# Substitutions in a minibinder against a flavin reductase-like protein

The target was a flavin reductase-like domain-containing protein from a Phycisphaerae bacterium, possibly just one domain of it.

Target sequence: MDRAQRNLDVNASNDSQIDEAISMQLPQGLFLMTAAEGDVRCGFITQWVQQCSRVPFQVSVAIPRGTAIEPVLRDSRSFALCALHADDRVIQRRFKEPLDQQEDPYVGLQCFTDTSGSPILRRGRFYLDCELVGQLAMESDCRIYIGQVLSARILEPVESMNGATVSRNGHSNGHVNGNGHVNGNGHLNAS

Starting binder, 63 residues: MTISKRIAKRMARDLAREAREIAESPDASEREKEWIDEDIETFKEYVRENYSGEDAEEIIALL

Predicted complex (target, then binder):
């Protein structure tokens, strides 16, 4: 390859570096997108969630084409979005790897359902439980799915689960572990 | 449908590895330490509910 062609390749690389630098400046979230159908439960970590309607409350989610969650959410016509704590590296690692056979990634996680049947993590910042109401298949590496929010809640901090169970008036939607134990400090521990 | 014993054993080994990595990490937050403990206990509960006593003991021993 002659010198002129080599120089063109370098210039194309600079354009790609600029695009990536700009992309990092766009606001990005950290969400677990969840879906369930029959005995199958899936999750996919995504950063590209955006409100796209105020009335009704709707969000868009960009998902790489061919992602295993796609057929599940299309069959169920629903999905949930769980806003993750940035330091929850265990959740992020669990959903980063592909499922193996009949693996259920929610085994060992405290989760519940609200309206749609999609799994919702008990520990997170908030969730959006959605009905699938549209999708866009454009010429790109992603598809966009539109969810109408059926229910949403800011999640309360969960106190330490190191064998201590905080006695609450039975408000929990999940199971309550073990012995009731109250911290005598009078502080509410935020997560 | 209950996950297979093979998959449950892999998940146990993964949880044990995660717990060690968090315990050894200078960057691990107190919340991460609490979360991995919660995950392990929730996993043990699932295993005890879904496997025979012998199989459950074998899986839990990997934690």
């Amino acid at each position: 390859m002659d010198r002129a062609q080599r120089n063109l390749d370098v210039n194309a690389s600079n354009d790609s570096q600029i695009d990536e630098a700009i992309s990092m400046q766009l606001p990005q979230g950290l969400f677990l997108m969840t879906a369930a159908e029959g005995d199958v439960r899936c999750g996919f970590i995504t950063q590209w969630v955006q409100q796209c309607s105020r009335v009704p409350f709707q969000v868009s989610v960009a998902i790489p084409r061919g992602t295993a969650i796609e057929p599940v959410l299309r069959d169920s016509r629903s999905f949930a979005l769980c806003a993750l704590h940035a330091d929850d590296r265990v959740i992020q690692r669990r959903f980063k790897e592909p499922l193996d056979q009949q693996e259920d990634p929610y085994v060992g996680l405290q989760c519940f359902t609200d309206t749609s049947g999609s799994p919702i993590l008990r520990r997170g910042r908030f969730y959006l439980d959605c009905e699938l109401v549209g999708q866009l298949a454009m010429e790109s590496d992603c598809r966009i799915y539109i969810g109408q929010v059926l229910s949403a809640r800011i999640l309360e901090p969960v106190e330490s689960m190191n064998g201590a169970t905080v006695s609450r008036n039975g408000h929990s939607n999940g199971h309550v572990n073990g012995n009731g134990h109250v911290n005598g400090n009078g502080h509410l521990n935020a997560s | 449908m209950t996950i297979s014993k093979r998959i449950a054993k892999r998940m146990a080994r993964d949880l044990a590895r995660e717990a060690r990595e968090i315990a050894e990490s200078p960057d691990a937050s107190e919340r991460e330490k609490e979360w991995i403990d919660e995950d392990i206990e929730t996993f043990k509960e699932y295993v005890r509910e879904n496997y025979s006593g012998e199989d459950a003991e074998e899986i839990i021993a990997l934690l």

The site was mostly loops, including target H85, D87, E103, V107, G108 and R123, beside a helical stretch bearing R89, V90, R93 and R94. The binder presented two helices to it. All structures and binding effects described here were computed, not measured.

## Step 1: F to T at position 43

With F to T at position 43, predicted binding was unchanged. In binder helix 2, F43 had packed against target V107, whereas threonine only grazed G108. Binder R10 also lost its salt bridge to target D100. The aromatic ring seemed dispensable, but the starting design was kept.

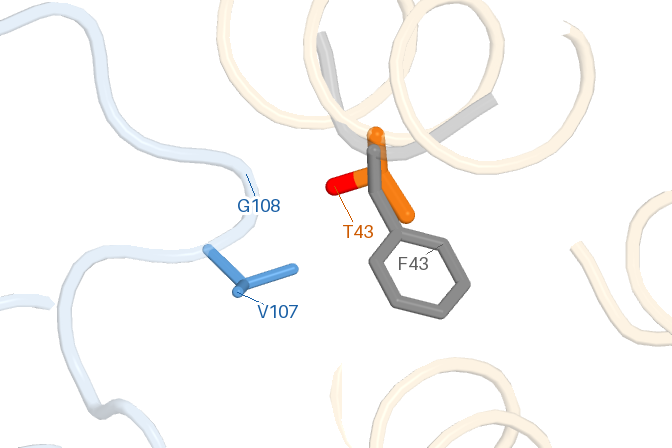
F to T at position 43 near target V107 and G108, with the old side chain gray, the new one orange and target residues blue. In every panel, a dashed line is a polar contact in that particular model; the text counts only contacts that most of the models share.

## Step 2: M to P at position 11

The variant with M to P at position 11 ranked lower. Binder M11, in helix 1, had rested against target V107, and the variant could not be placed confidently. Proline lacks a backbone amide hydrogen and probably disturbed the helix.

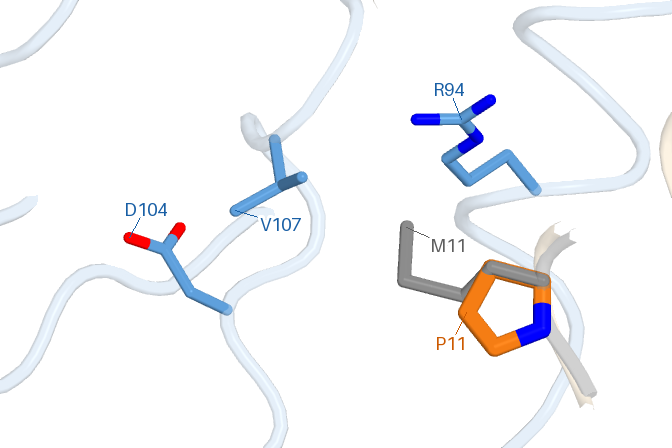
M to P at position 11, laid onto the earlier pose, with target R94, D104 and V107.

## Step 3: E to D at position 32, E to L at position 34

Combining E to D at position 32 with E to L at position 34 made predicted binding much weaker, and the pose became uncertain. In binder helix 2, E32 had packed against target D87 and formed a salt bridge with R89, while E34 only brushed S160. The shorter aspartate may have missed R89, but neither substitution was tested alone.

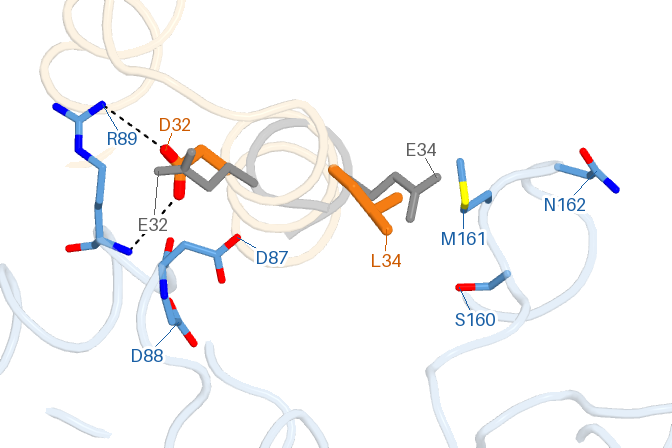
E to D at position 32 and E to L at position 34, with target D87, R89 and S160.

## Step 4: E to D at position 38

E to D at position 38 ranked about level with the starting design, which was retained. The binder's helix 2 glutamate had scarcely reached target R123 and V158, and aspartate lay against M161 instead. Shortening this peripheral acid apparently mattered little.

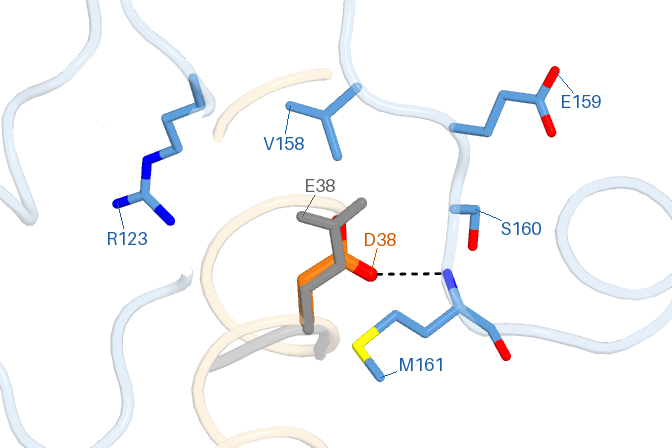
E to D at position 38, with target R123, V158 and M161.

## Step 5: E to R at position 34

E to R at position 34 came out ahead in the prediction and became the best design so far. The contacts did not explain why: glutamate had grazed target S160, arginine found no lasting partner, and the bridge from binder R10 to target D100 disappeared. A positive charge may have suited the binder's own acid-rich helix 2.

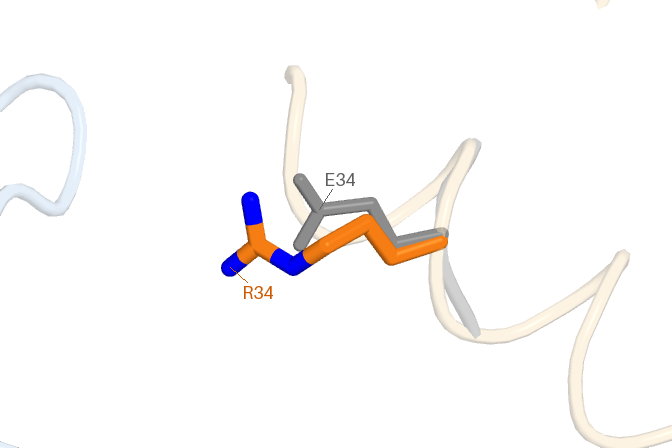
E to R at position 34, with the old binder laid onto the new pose and no target residue close enough to draw.

## Step 6: E to L at positions 30 and 49

Predicted binding was unchanged by E to L at positions 30 and 49, so neither was adopted. These helix 2 positions made no steady contact with the target before or after, which probably left the leucines nothing to bury against.

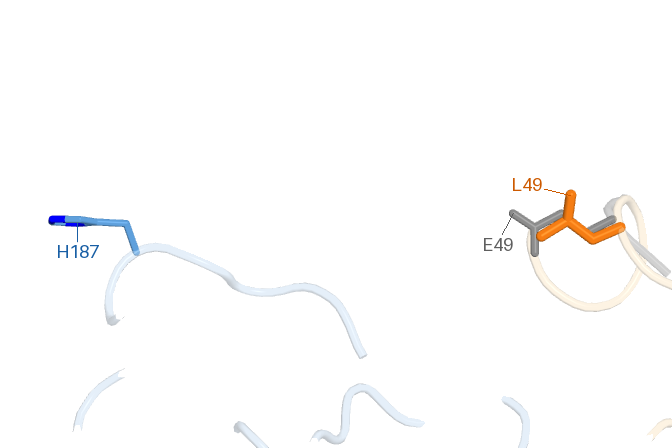
E to L at position 49, with target H187.

## Step 7: F to P at position 43

F to P at position 43 ranked far lower. Binder F43 had lain against target V107 and G108, and no reliable pose emerged with proline. Since threonine had been tolerated, a distorted helix 2 was a likelier cause than the missing ring.

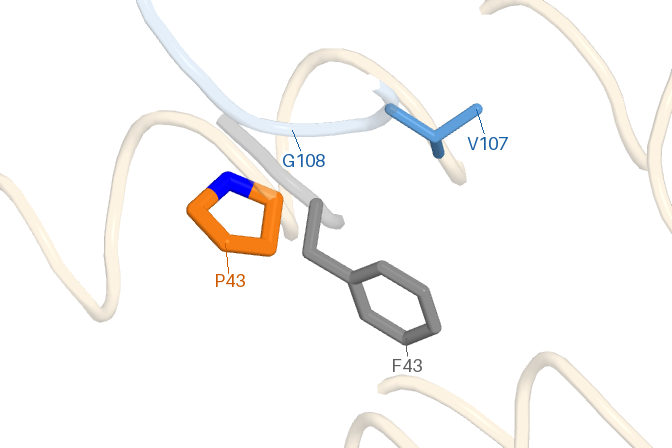
F to P at position 43, with target V107 and G108.

## Step 8: W to E at position 35

W to E at position 35 came out even in the prediction and was not kept. The helix 2 tryptophan had covered target H85, D87, D88 and R123. Glutamate formed a salt bridge with R123 but sat near the like-charged D88, so attraction and repulsion may have cancelled. The pose shifted, separating binder M1 from target D39 and binder S29 from target D87.

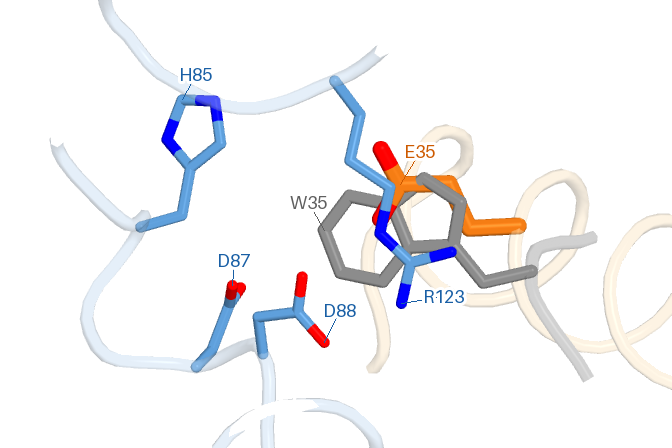
W to E at position 35, with target H85, D87, D88 and R123.

## Step 9: Y to L at position 46

After Y to L at position 46, predicted binding was greatly reduced. Binder Y46 had packed against target V107 from helix 2, and the leucine variant had no dependable pose. Hydrophobicity alone seemed insufficient, perhaps because the contact needed the ring's reach or flat face.

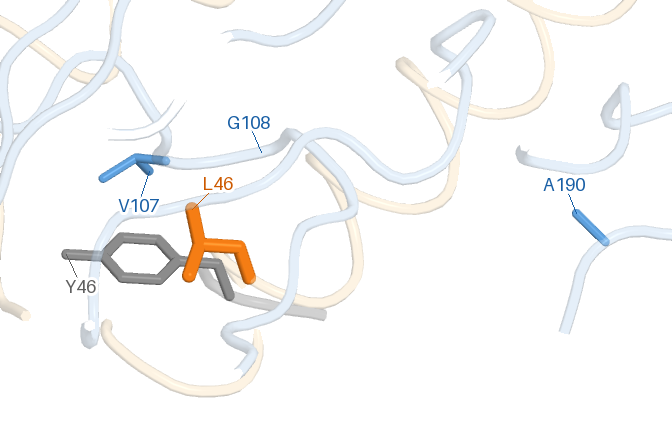
Y to L at position 46, with target V107 and G108.

## Step 10: F to D at position 43

F to D at position 43 fell far behind in the prediction. Aspartate only skimmed target V107 and G108, where phenylalanine had packed. Neutral threonine had also made little contact without harm, so the likely cost was a charge beside this nonpolar patch, perhaps compounded by aspartate's poor fit in helices.

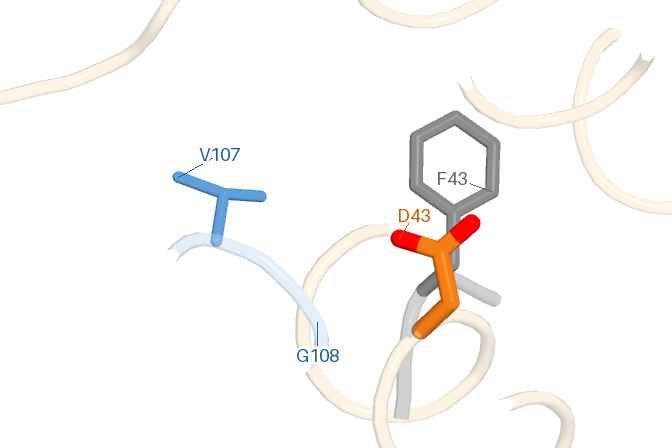
F to D at position 43, with target V107 and G108.

## Step 11: E to F at position 38, T to S at position 42

Together, E to F at position 38 and T to S at position 42 ranked much lower and left the pose unresolved. In binder helix 2, E38 had lacked a steady partner, while T42 had packed against target G108 and L109. Either the added bulk or the lost methyl group could have been responsible.

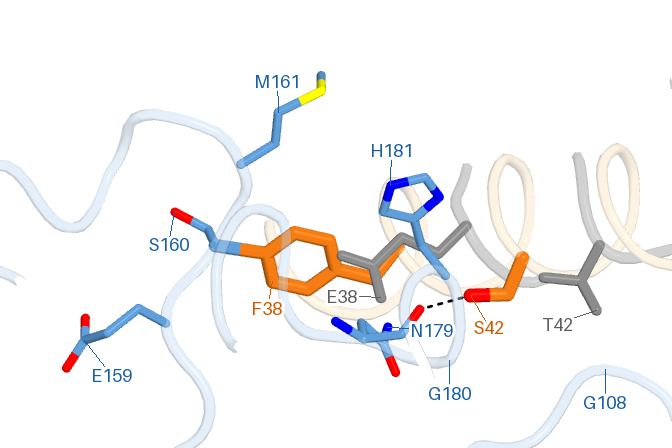
E to F at position 38 and T to S at position 42, with target G108, E159, S160 and M161.

## Step 12: M to F at position 11

Predicted binding was stronger with M to F at position 11, which was carried forward. Methionine had touched target V107; in a shifted pose, phenylalanine packed against R94 and L99, plausibly suiting both the arginine's long side chain and the nonpolar leucine.

Binder I3 gained packing against target E103 and D104, and binder S4 a backbone hydrogen bond to E103. Binder E21 lost its salt bridge to target R93, and binder T42 left target L109.

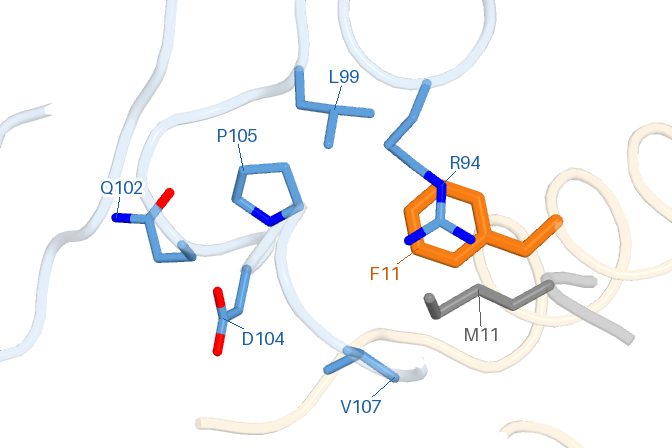
M to F at position 11, with target R94, L99 and V107.

## Step 13: F to E at position 11

F to E at position 11 reduced predicted binding. Glutamate traded the ring's packing for salt bridges to target R93 and R94, and binder D14 also paired with R93. However, binder S4 lost a hydrogen bond to target E103, and binder I7 left target L99. Exposed charge pairs apparently could not replace nonpolar packing here.

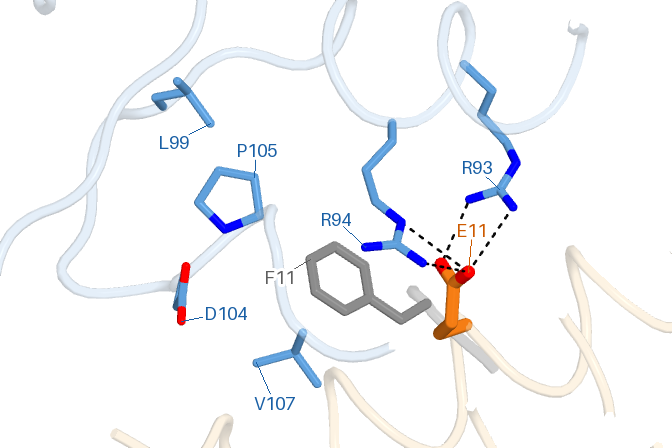
F to E at position 11, with target R93, R94 and L99.

## Step 14: S to Y at position 4

With S to Y at position 4, predicted binding was far weaker. Serine, in the binder's N-terminal loop, had hydrogen-bonded to target E103 through both backbone and side chain. Tyrosine merely brushed Q102 and E103, probably being too bulky for that arrangement. Binder I3, I7 and E21 lost contacts with target E103, L99 and R89 respectively, although binder F11 and T42 reached target V107 and Q110.

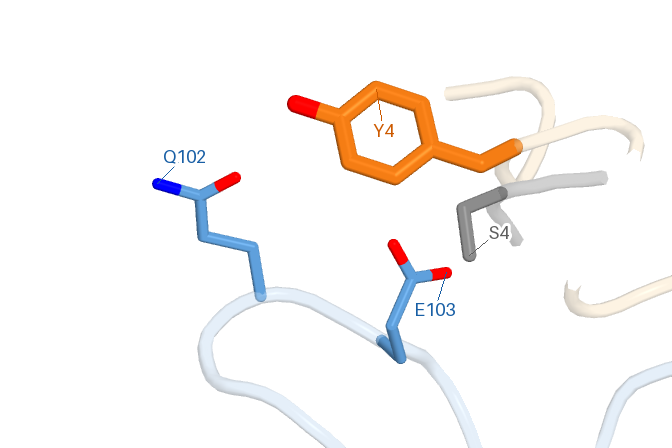
S to Y at position 4, with target Q102 and E103.

## Step 15: S to Y at position 4, R to T at position 31

Pairing S to Y at position 4 with R to T at position 31 also ranked far below the best design so far, with no trustworthy pose. Binder R31, in helix 2, had hydrogen-bonded to target H85 and formed salt bridges with D87 and E159. Threonine could not form such bridges, but tyrosine alone had caused a large drop, so threonine's share was unknown.

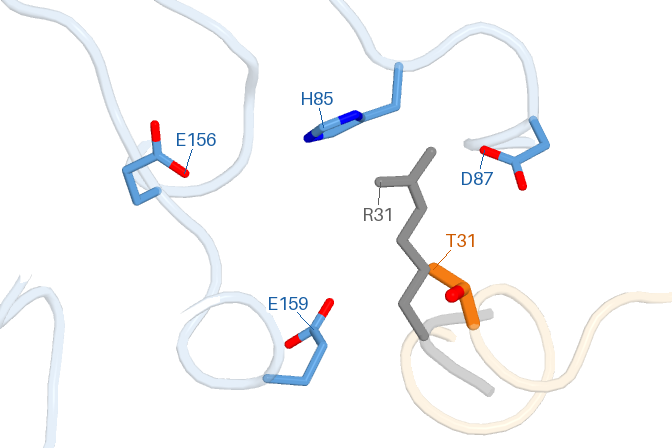
R to T at position 31, with target H85, D87 and E159.

## Step 16: W to N at position 35

W to N at position 35 ranked higher and was retained. Asparagine packed against target R123 alone, giving up tryptophan's contacts with H85, D87 and D88. This polar patch may have preferred a small neutral amide, which avoided both the ring's bulk and glutamate's repulsion from target D88.

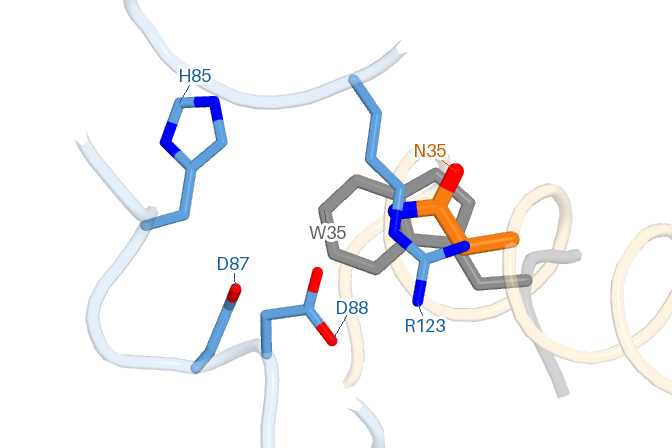
W to N at position 35, with target H85, D87, D88 and R123.

## Step 17: I to V at position 3, E to D at position 18

I to V at position 3 with E to D at position 18 improved predicted binding, and both were kept. In the binder's N-terminal loop, valine preserved the packing against target E103, D104 and V107. In helix 1, aspartate still touched target R89 and V90 and kept the salt bridge to R93, losing the bridge to R89 but gaining packing on R93. Binder I22 newly met target R89. Shorter side chains may have allowed a closer fit, though neither was tested separately.

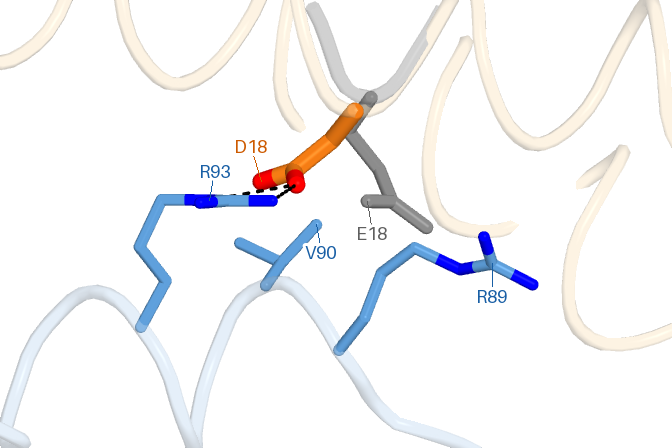
E to D at position 18, with target R89, V90 and R93.

## Step 18: V to E at position 3, D to Q at position 14

V to E at position 3 plus D to Q at position 14 came out far behind in the prediction. Glutamate lost valine's packing and sat near the like-charged target D100, while binder M1 left target D39, R41 and D104. In helix 1, glutamine touched target R93 as aspartate had. Binder R10 and T42 gained contacts with target E103 and L109. Repulsion at position 3 was a plausible cause, but it was not isolated.

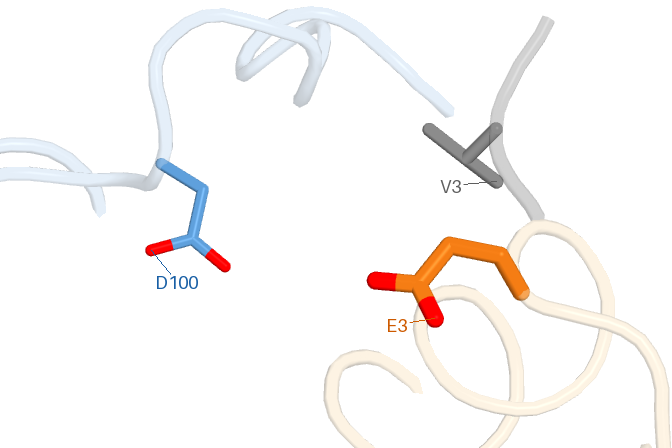
V to E at position 3, with the old binder laid onto the new pose and target D100 drawn.

## The final design

The design from step 17 was the overall best, ranking far above the start with a confidently predicted interface. It carried V3, F11, D18, R34 and N35.

Final binder: MTVSKRIAKRFARDLARDAREIAESPDASEREKRNIDEDIETFKEYVRENYSGEDAEEIIALL

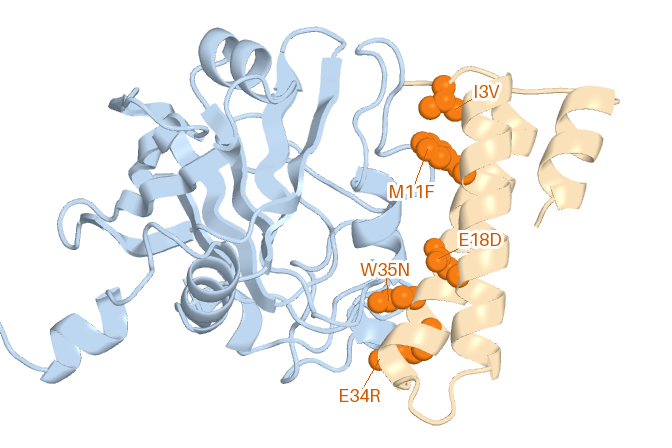
The final complex, with the target pale blue, the binder pale orange and side chains that differ from the start as orange spheres.

## What the target wanted from a binder

The predictions favored nonpolar packing around target V107, supplied by binder V3, F11, F43 and Y46, with F11 also reaching target R94 and L99. Aromatic rings did best at positions 11 and 46, while position 43 tolerated threonine. A small hydrogen-bonding serine at position 4 suited target E103.

On the polar side, the favored design set binder acids D18, E21 and E32 against target R89 and R93, binder R31 against target D87, and binder D39 against target R123, although most of these pairs were not tested individually. Neutral asparagine was preferred at position 35, and arginine at position 34 despite having no steady contact.

The predictions argued against proline or acids at positions 11 and 43, tyrosine at position 4, leucine at position 46 and, less certainly, an acid at position 3.